# Editing a nanobody against an Hpt domain protein

The target is an Hpt domain protein from Pirellula sp. SH-Sr6A.

Target sequence: MLMNKKLHSPLAFDPDFTPVLIEFVSNLRLRDAAIREALRSKDLPSLRRIAHQLKGAFGAYGFPALTNLAADVERLIDSGEGLRDIAIASDRLLDAMSLVSAEPETL

Starting nanobody, numbered sequentially rather than by an antibody scheme: EVQLVESGGGLVQPGGSLRLSCAASGGTFSPYVVGWFRQAPGKEREFVAAILDDDDISAYADSVKGRFTISADNSKNTAYLQMNSLKPEDTAVYYCAKHNNLPNVDWGQGTLVTVSS

Structure prediction before any mutation:
């Protein structure tokens, strides 16, 4: 049920920054593709770099749930976990990324 | 607590170029969204460009796409707006802004750009 709801940022209520939030959200599919390619090629250094950058970006754009999911991927790589656990954490991040919206939350 | 100082404004002929700078002090420069905005006399402030400096994610107003380029230099705690092919319609006070702790936004004092013959 919660997986069907979009994820919103408080930045969406600031019209001064809405255009850059829209651009960030629209470019997430490039990050999605990069994560999937890094997993396919078992390129853990690239996956770690992408997760680290997303952790910072989601914090700056106001998506704390995704900050946590990106941090989990980075942490599992840093602790030497196996590819299966890293892929599971990466899939959770990818699923949440698909729910991100630049629209303000409405009640 | 973060102070932003714009510079680089001035008088320029149509078709000319200027580079605006936004220097930050009083805080740690980290991956934050930095933006440029402008306000012409009698008009509302409008968005010009923004960047998350760590990822090359940038956005531009349609009126400036292809003419303006935003960039950042973390080693100097400075963001830049390169303005080419300037038009009289670009005449405005240009402000930089940086959000640091949502929802807080730090604003500069502004720098005047005049595009006129």
């Amino acid at each position: 049920m919660l997986m069907n709801k979009k994820l919103h940022s408080p930045l969406a209520f600031d019209p001064d920054f809405t255009p850059v939030l829209i651009e960030f959200v629209s470019n997430l599919r490039l990050r999605d593709a990069a994560i999937r390619e890094a997993l396919r090629s078992k390129d853990l250094p690239s996956l770690r770099r992408i997760a680290h950058q997303l952790k910072g970006a989601f914090g700056a754009y106001g998506f704390p749930a995704l900050t946590n999911l990106a941090a989990d991927v980075e942490r599992l790589i840093d602790s030497g976990e196996g590819l299966r656990d890293i892929a599971i954490a990466s899939d959770r991040l990818l699923d949440a990324m698909s729910l991100v919206s630049a629209e303000p939350e409405t009640l | 607590e973060v102070q932003l100082v714009e510079s680089g404004g001035g008088l320029v002929q149509p078709g000319g170029s200027l580079r605006l700078s936004c220097a930050a002090s009083g805080g740690t420069f980290s991956p934050y969204v930095v933006g440029w905005f402008r306000q012409a006399p009698g008009k509302e402030r409008e968005f010009v460009a923004a960047i998350l400096d760590d990822d090359d994610i940038s956005a531009y107003a349609d009126s400036v796409k292809g003419r303006f380029t935003i960039s950042a230099d973390n080693s100097k705690n400075t963001a830049y707006l390169q303005m080419n092919s300037l038009k009289p319609e670009d005449t405005a006070v240009y402000y930089c802004a940086k959000h640091n702790n949502l929802p807080n936004v730090d604003w500069g004092q502004g720098t005047l750009v005049t595009v006129s013959s």

Every structure here is computed, and every outcome comes from comparing predicted interfaces rather than from measurement.

## The CDR2 and CDR3 loops

Do the binder edits I57F, N101G, P103G and V105K together hurt or help binding?

Result: They are predicted to help. The starting nanobody has no reliable placement on the target, whereas this design settles into one. In CDR2, F57 lies against the target's F24, R31, L54 and A57. In CDR3, G101 forms a backbone-to-backbone hydrogen bond with target A60, and G103 grazes target P10. Binder K105 rests on target F17 and forms salt bridges with the target's acidic loop residues D14 and D16. No single edit can take the credit, and all four enter the working design.

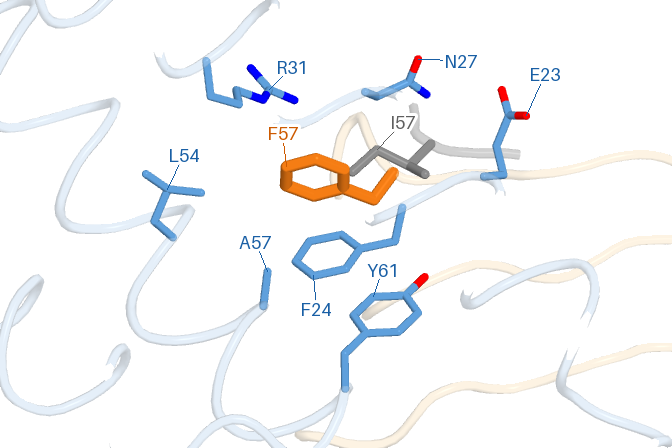
I57F among target residues including F24, R31, L54 and A57, with the old side chain gray, the new one orange and the target blue. Only one of the repeated predictions is pictured each time, with dashes for its possible hydrogen bonds; only those that persist from model to model count as bonds in the text.

How does binding shift, if at all, with H99F in CDR3?

Result: Predicted binding shifts sharply upward. Histidine already meets the target's L11 and F17, and phenylalanine keeps both while reaching V20. A nonpolar ring probably suits this greasy patch better than a polar one. Elsewhere, binder D56 gains a salt bridge to target R49 and a hydrogen bond to target Q53, while some packing by binder F37, A50 and A97 is lost. H99F joins the working design.

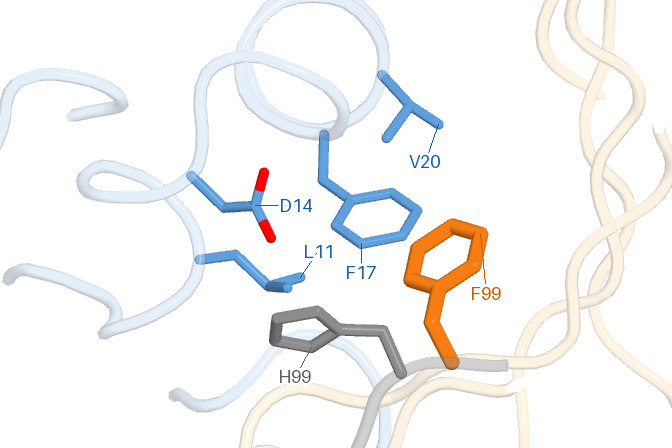
H99F beside target L11, D14, F17 and V20.

## The middle of CDR3 and its neighbouring loops

Would N100D hurt how the binder sticks to the target?

Result: Yes, it is predicted to hurt. Asparagine and aspartate both only brush the target's L11 and A60, so the local contacts do not explain the drop. Farther away, binder D56 loses its salt bridge to target R49, and binder W107 leaves target D16. N100 stays.

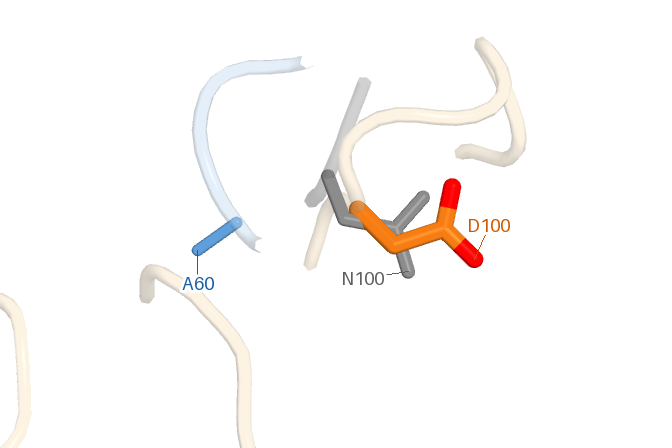
N100D beside target A60.

Does the L102R design gain or lose affinity compared with the working design?

Result: Neither; predicted affinity is about the same. Neither leucine nor arginine holds a lasting contact with the target from this CDR3 position. The salt bridge from binder D56 to target R49 disappears here too, which suggests that it matters little. The edit is not kept.

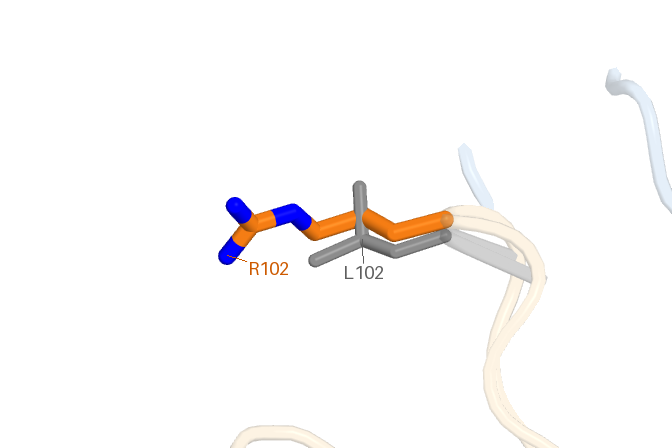
L102R, with no target residue near enough to draw.

Does G101S hurt or help binding?

Result: It is predicted to hurt. Glycine's backbone hydrogen bond to target A60 gives way to glancing contacts between serine and the target's P10, L11, G59, A60 and G62. Binder F99 also slips off target L11. A side chain may be awkward where the two backbones come so close. The working design keeps G101.

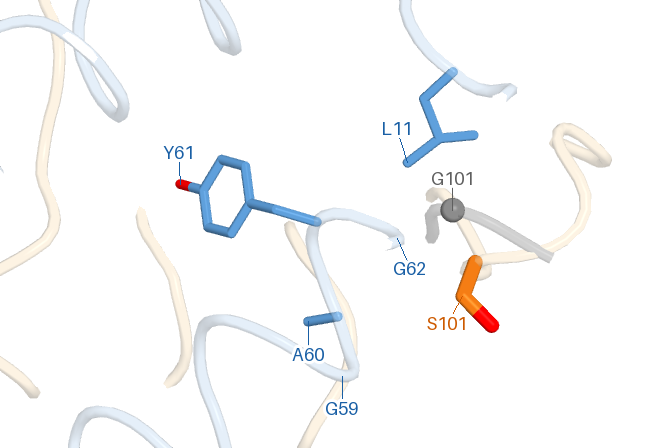
G101S beside target L11, G59, A60, Y61 and G62.

How does binding shift with D54Q in CDR2 and N100K in CDR3?

Result: It shifts downward in the prediction. Binder D54 skims the target's H52 and Q53, and glutamine is similarly loose against Q53 and G56. K100 gives up asparagine's light touch on target L11 and A60. Binder F99 also loses target L11 and V20, which may be the real cost, though it cannot be traced to either edit. Both are dropped.

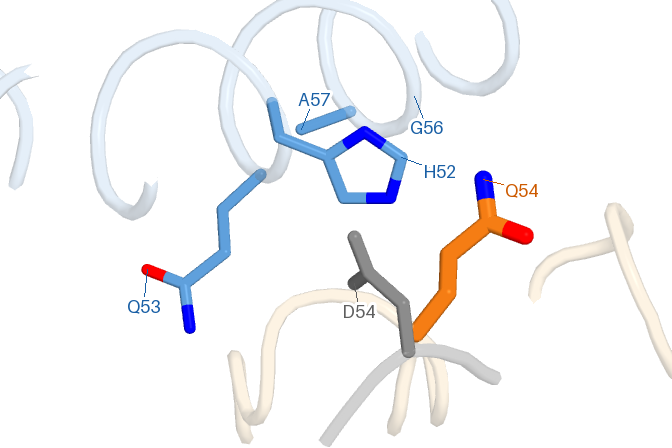
D54Q near target H52, Q53, G56 and A57.

Would N104S in CDR3 weaken the binder's hold?

Result: Yes, a weaker hold is expected. Neither side chain makes a consistent target contact, so there is no direct explanation. Contacts shuffle elsewhere, including loss of the hydrogen bond from binder D56 to target Q53, and an indirect effect through loop shape is possible. N104 stays.

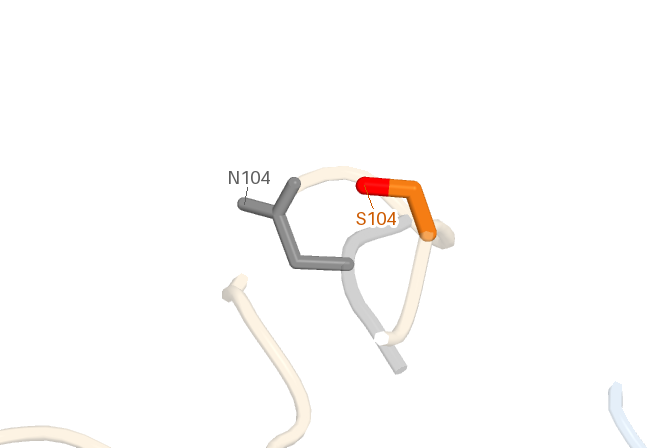
N104S, with no target residue close enough to show.

Does pairing S58T in CDR2 with N100D gain or lose affinity?

Result: Neither; computed affinity is roughly conserved. Binder S58 grazes target N27, and threonine grazes target E23 as well. Position 100 keeps its faint contact with target L11 and A60. Since N100D alone does worse, S58T may offset it, but such light contacts do not show how. The working design is unchanged.

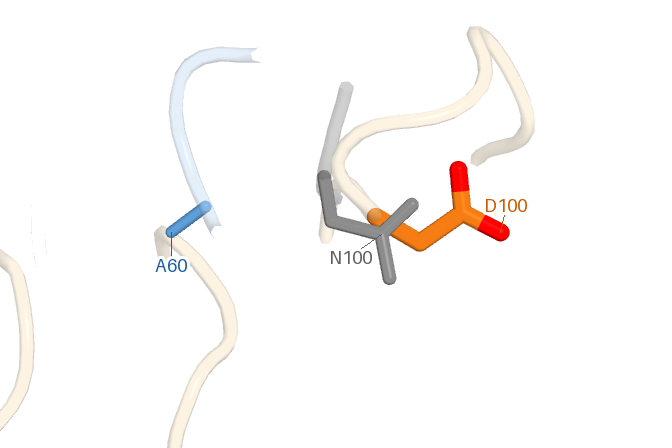
N100D near target A60.

Do P31G in CDR1 and L102R in CDR3 together hurt or help binding?

Result: They help, by prediction. Neither old residue has a stable target contact. Now G31 lightly touches target A60, R102 hydrogen-bonds to the backbone of target G59, and binder N100 settles against target A60. The gain comes despite lost salt bridges from binder D56 and K65 to target R49 and E23, respectively. L102R alone makes little difference, so replacing the rigid proline may let the loops adjust and the arginine reach its partner, although P31G is not tested alone. Both edits enter the working design.

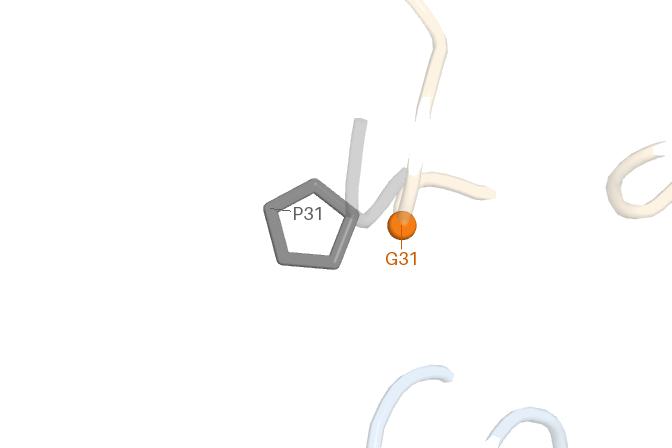
P31G, with no target residue within drawing range.

## Around the target's D14 and F17

Which way, if any, does binding move with F99M and K105V in CDR3?

Result: Modelled binding moves downward. Methionine keeps target L11 and F17 but misses V20, which phenylalanine reaches. Valine still rests on target F17 but has no charge to replace lysine's salt bridge with target D14. Either loss could matter, and neither edit is kept.

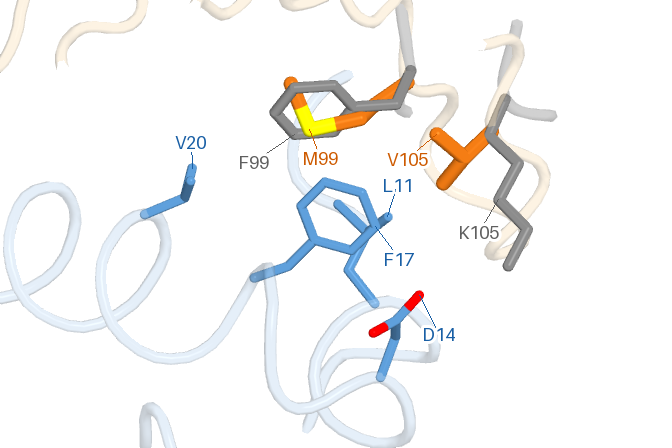
F99M and K105V beside target L11, D14, F17 and V20.

Would G31K, A59R, G101V and K105W together hurt how the binder sticks?

Result: Yes, they are predicted to hurt badly. The binder no longer has a dependable placement, so its new contacts cannot be read. In the working design, G31 and G101 lie by target A60, A59 sits against target E23, and K105 pairs with target D14. Every edit adds bulk, making crowding plausible, but the blame cannot be divided. All are discarded.

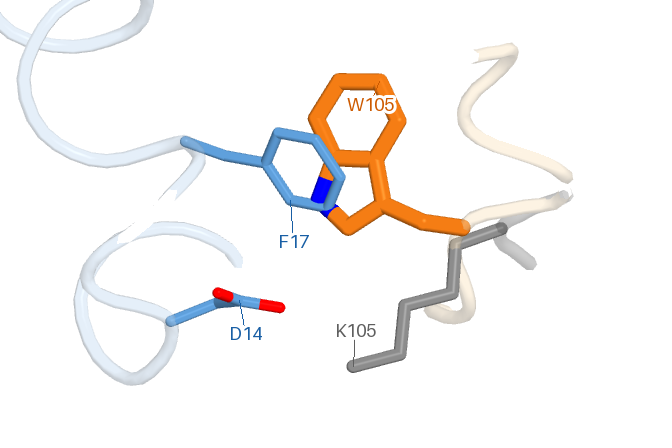
K105W near target D14 and F17, with the edited design laid onto the working design's pose.

## CDR2 against the target's helices

Does the F57E design gain or lose affinity?

Result: It loses predicted affinity. Phenylalanine nestles among the target's F24, R31, Q53, L54 and A57, whereas glutamate makes only a salt bridge with R31. The charge pair apparently cannot repay the lost nonpolar packing. F57 stays.

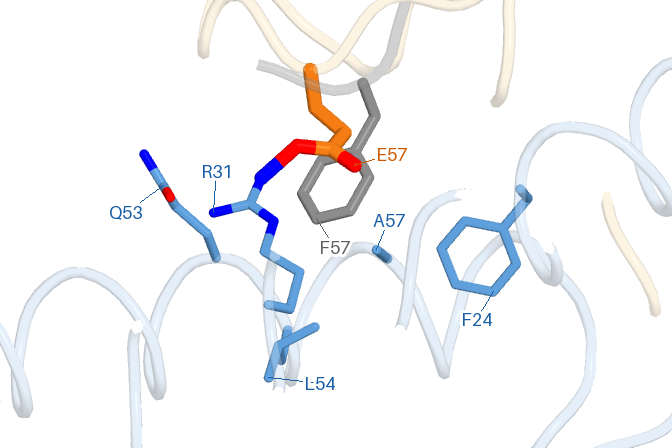
F57E among target F24, R31, Q53, L54 and A57.

Do V33M, D56L, F57Y and N100L, spread across all three CDRs, hurt or help binding?

Result: They are predicted to hurt greatly. M33 adds target A60 to valine's contact with target Y61, and L100 lies on target A60 as asparagine does. L56 still meets target Q53 but loses aspartate's hydrogen bonds to target Q53 and R31. Y57 hydrogen-bonds to the backbone of target F24 and leans on target F24 and Y61, leaving the rest of phenylalanine's site. The CDR2 changes look the likeliest cause, but none is isolated. The working design stands.

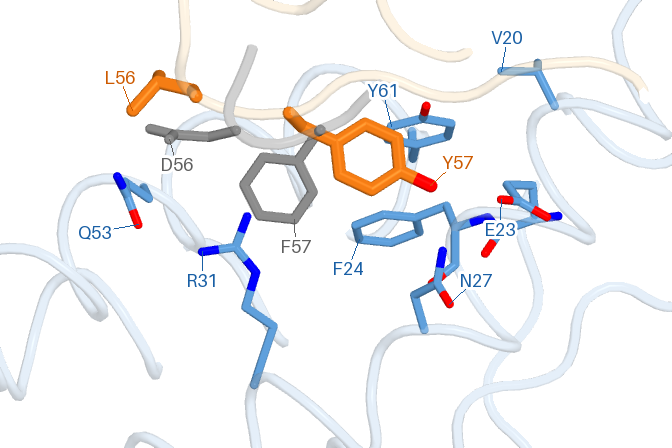
F57Y and D56L near target residues including F24, R31, Q53 and Y61.

How does binding shift with F57L in CDR2 and F99W in CDR3?

Result: Predicted binding shifts far downward. Of phenylalanine's partners, L57 retains only target Q53. W99 still covers the target's L11, F17 and V20. The contacts point to leucine underfilling its site, although the larger tryptophan may also carry a cost. Neither edit is adopted.

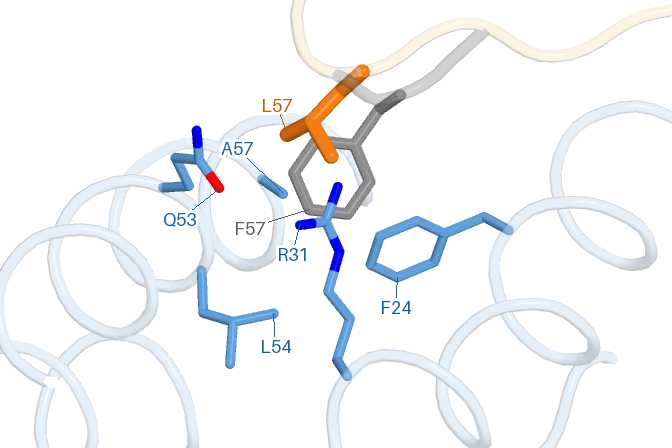
F57L among target F24, R31, Q53, L54 and A57.

## CDR3 between the target's F17 and A60

Would F99Y loosen the binder's grip?

Result: Yes, a much looser grip is predicted. Phenylalanine spans the target's L11, F17 and V20, while tyrosine holds only F17. Nearby, binder N100 loses its packing against target A60, and binder G101 loses its hydrogen bond there. The added hydroxyl probably fits this nonpolar patch poorly and displaces the loop. F99 stays.

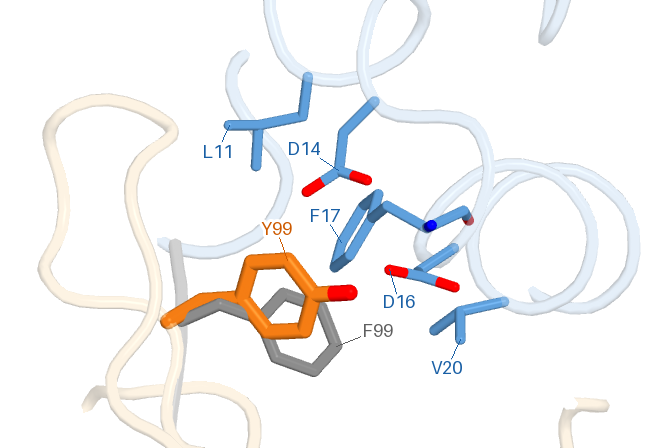
F99Y beside target L11, D14, D16, F17 and V20.

With G31 and R102 now in the binder, does G101S gain or lose affinity?

Result: It again loses predicted affinity. This time serine keeps the backbone hydrogen bond to target A60 and adds packing against target Y61. Losing that bond therefore cannot explain both serine designs, and the contacts here offer no clear cause. Glycine's small size or backbone freedom may be what counts. G101 stays.

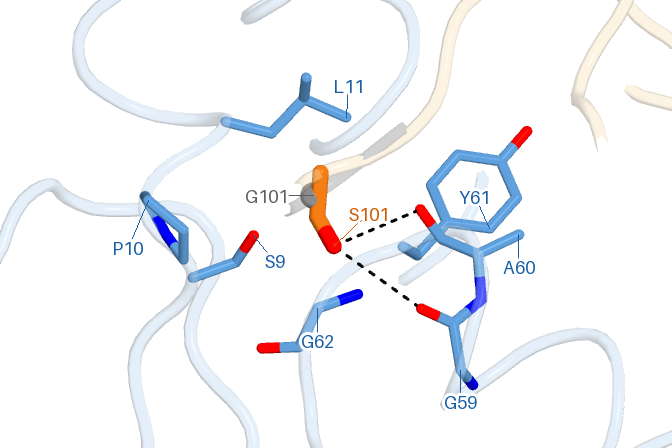
G101S near target residues including L11, G59, A60 and Y61.

## The whole interface

The best design carries P31G, I57F, H99F, N101G, L102R, P103G and V105K. Its interface is modelled with confidence, and it is predicted to bind far better than the starting nanobody.

Final sequence: EVQLVESGGGLVQPGGSLRLSCAASGGTFSGYVVGWFRQAPGKEREFVAAILDDDDFSAYADSVKGRFTISADNSKNTAYLQMNSLKPEDTAVYYCAKFNGRGNKDWGQGTLVTVSS

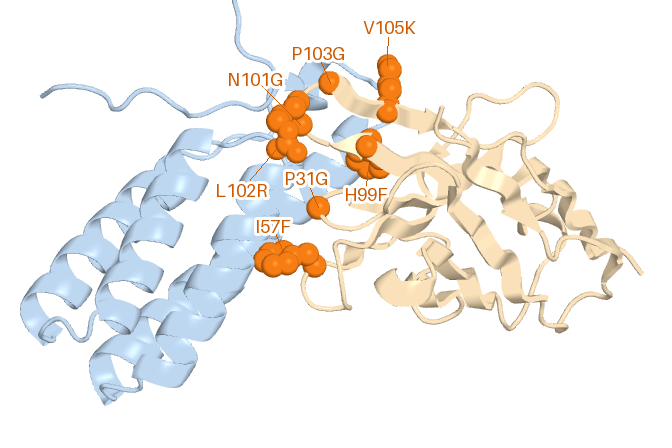
The final complex, with the target pale blue, the binder pale orange and the side chains that differ from the start as orange spheres.

The predictions favor two phenylalanines as the binder's anchors: F57 among the target's F24, R31, Q53, L54 and A57, and F99 across its L11, F17 and V20. They also favor glycine at binder position 101, where the backbone meets target A60.

Other preferences rest on combined edits: lysine at binder position 105 facing target D14, aspartate at 56 hydrogen-bonding to target Q53 and R31, and glycine at 31 together with an arginine at 102 that reaches target G59. The binder's unedited framework adds support, with aromatic F37, F47 and W107 covering the target's D16 to V20 stretch and R45 pairing with target D16.

The predictions argue against a polar ring at binder position 99, trading the ring at 57 for a charge, and adding even a small side chain at 101. Combinations that replace either phenylalanine also fare worse. Binder N100 and N104 are best left alone, since a residue with little or no target contact can still be costly to change.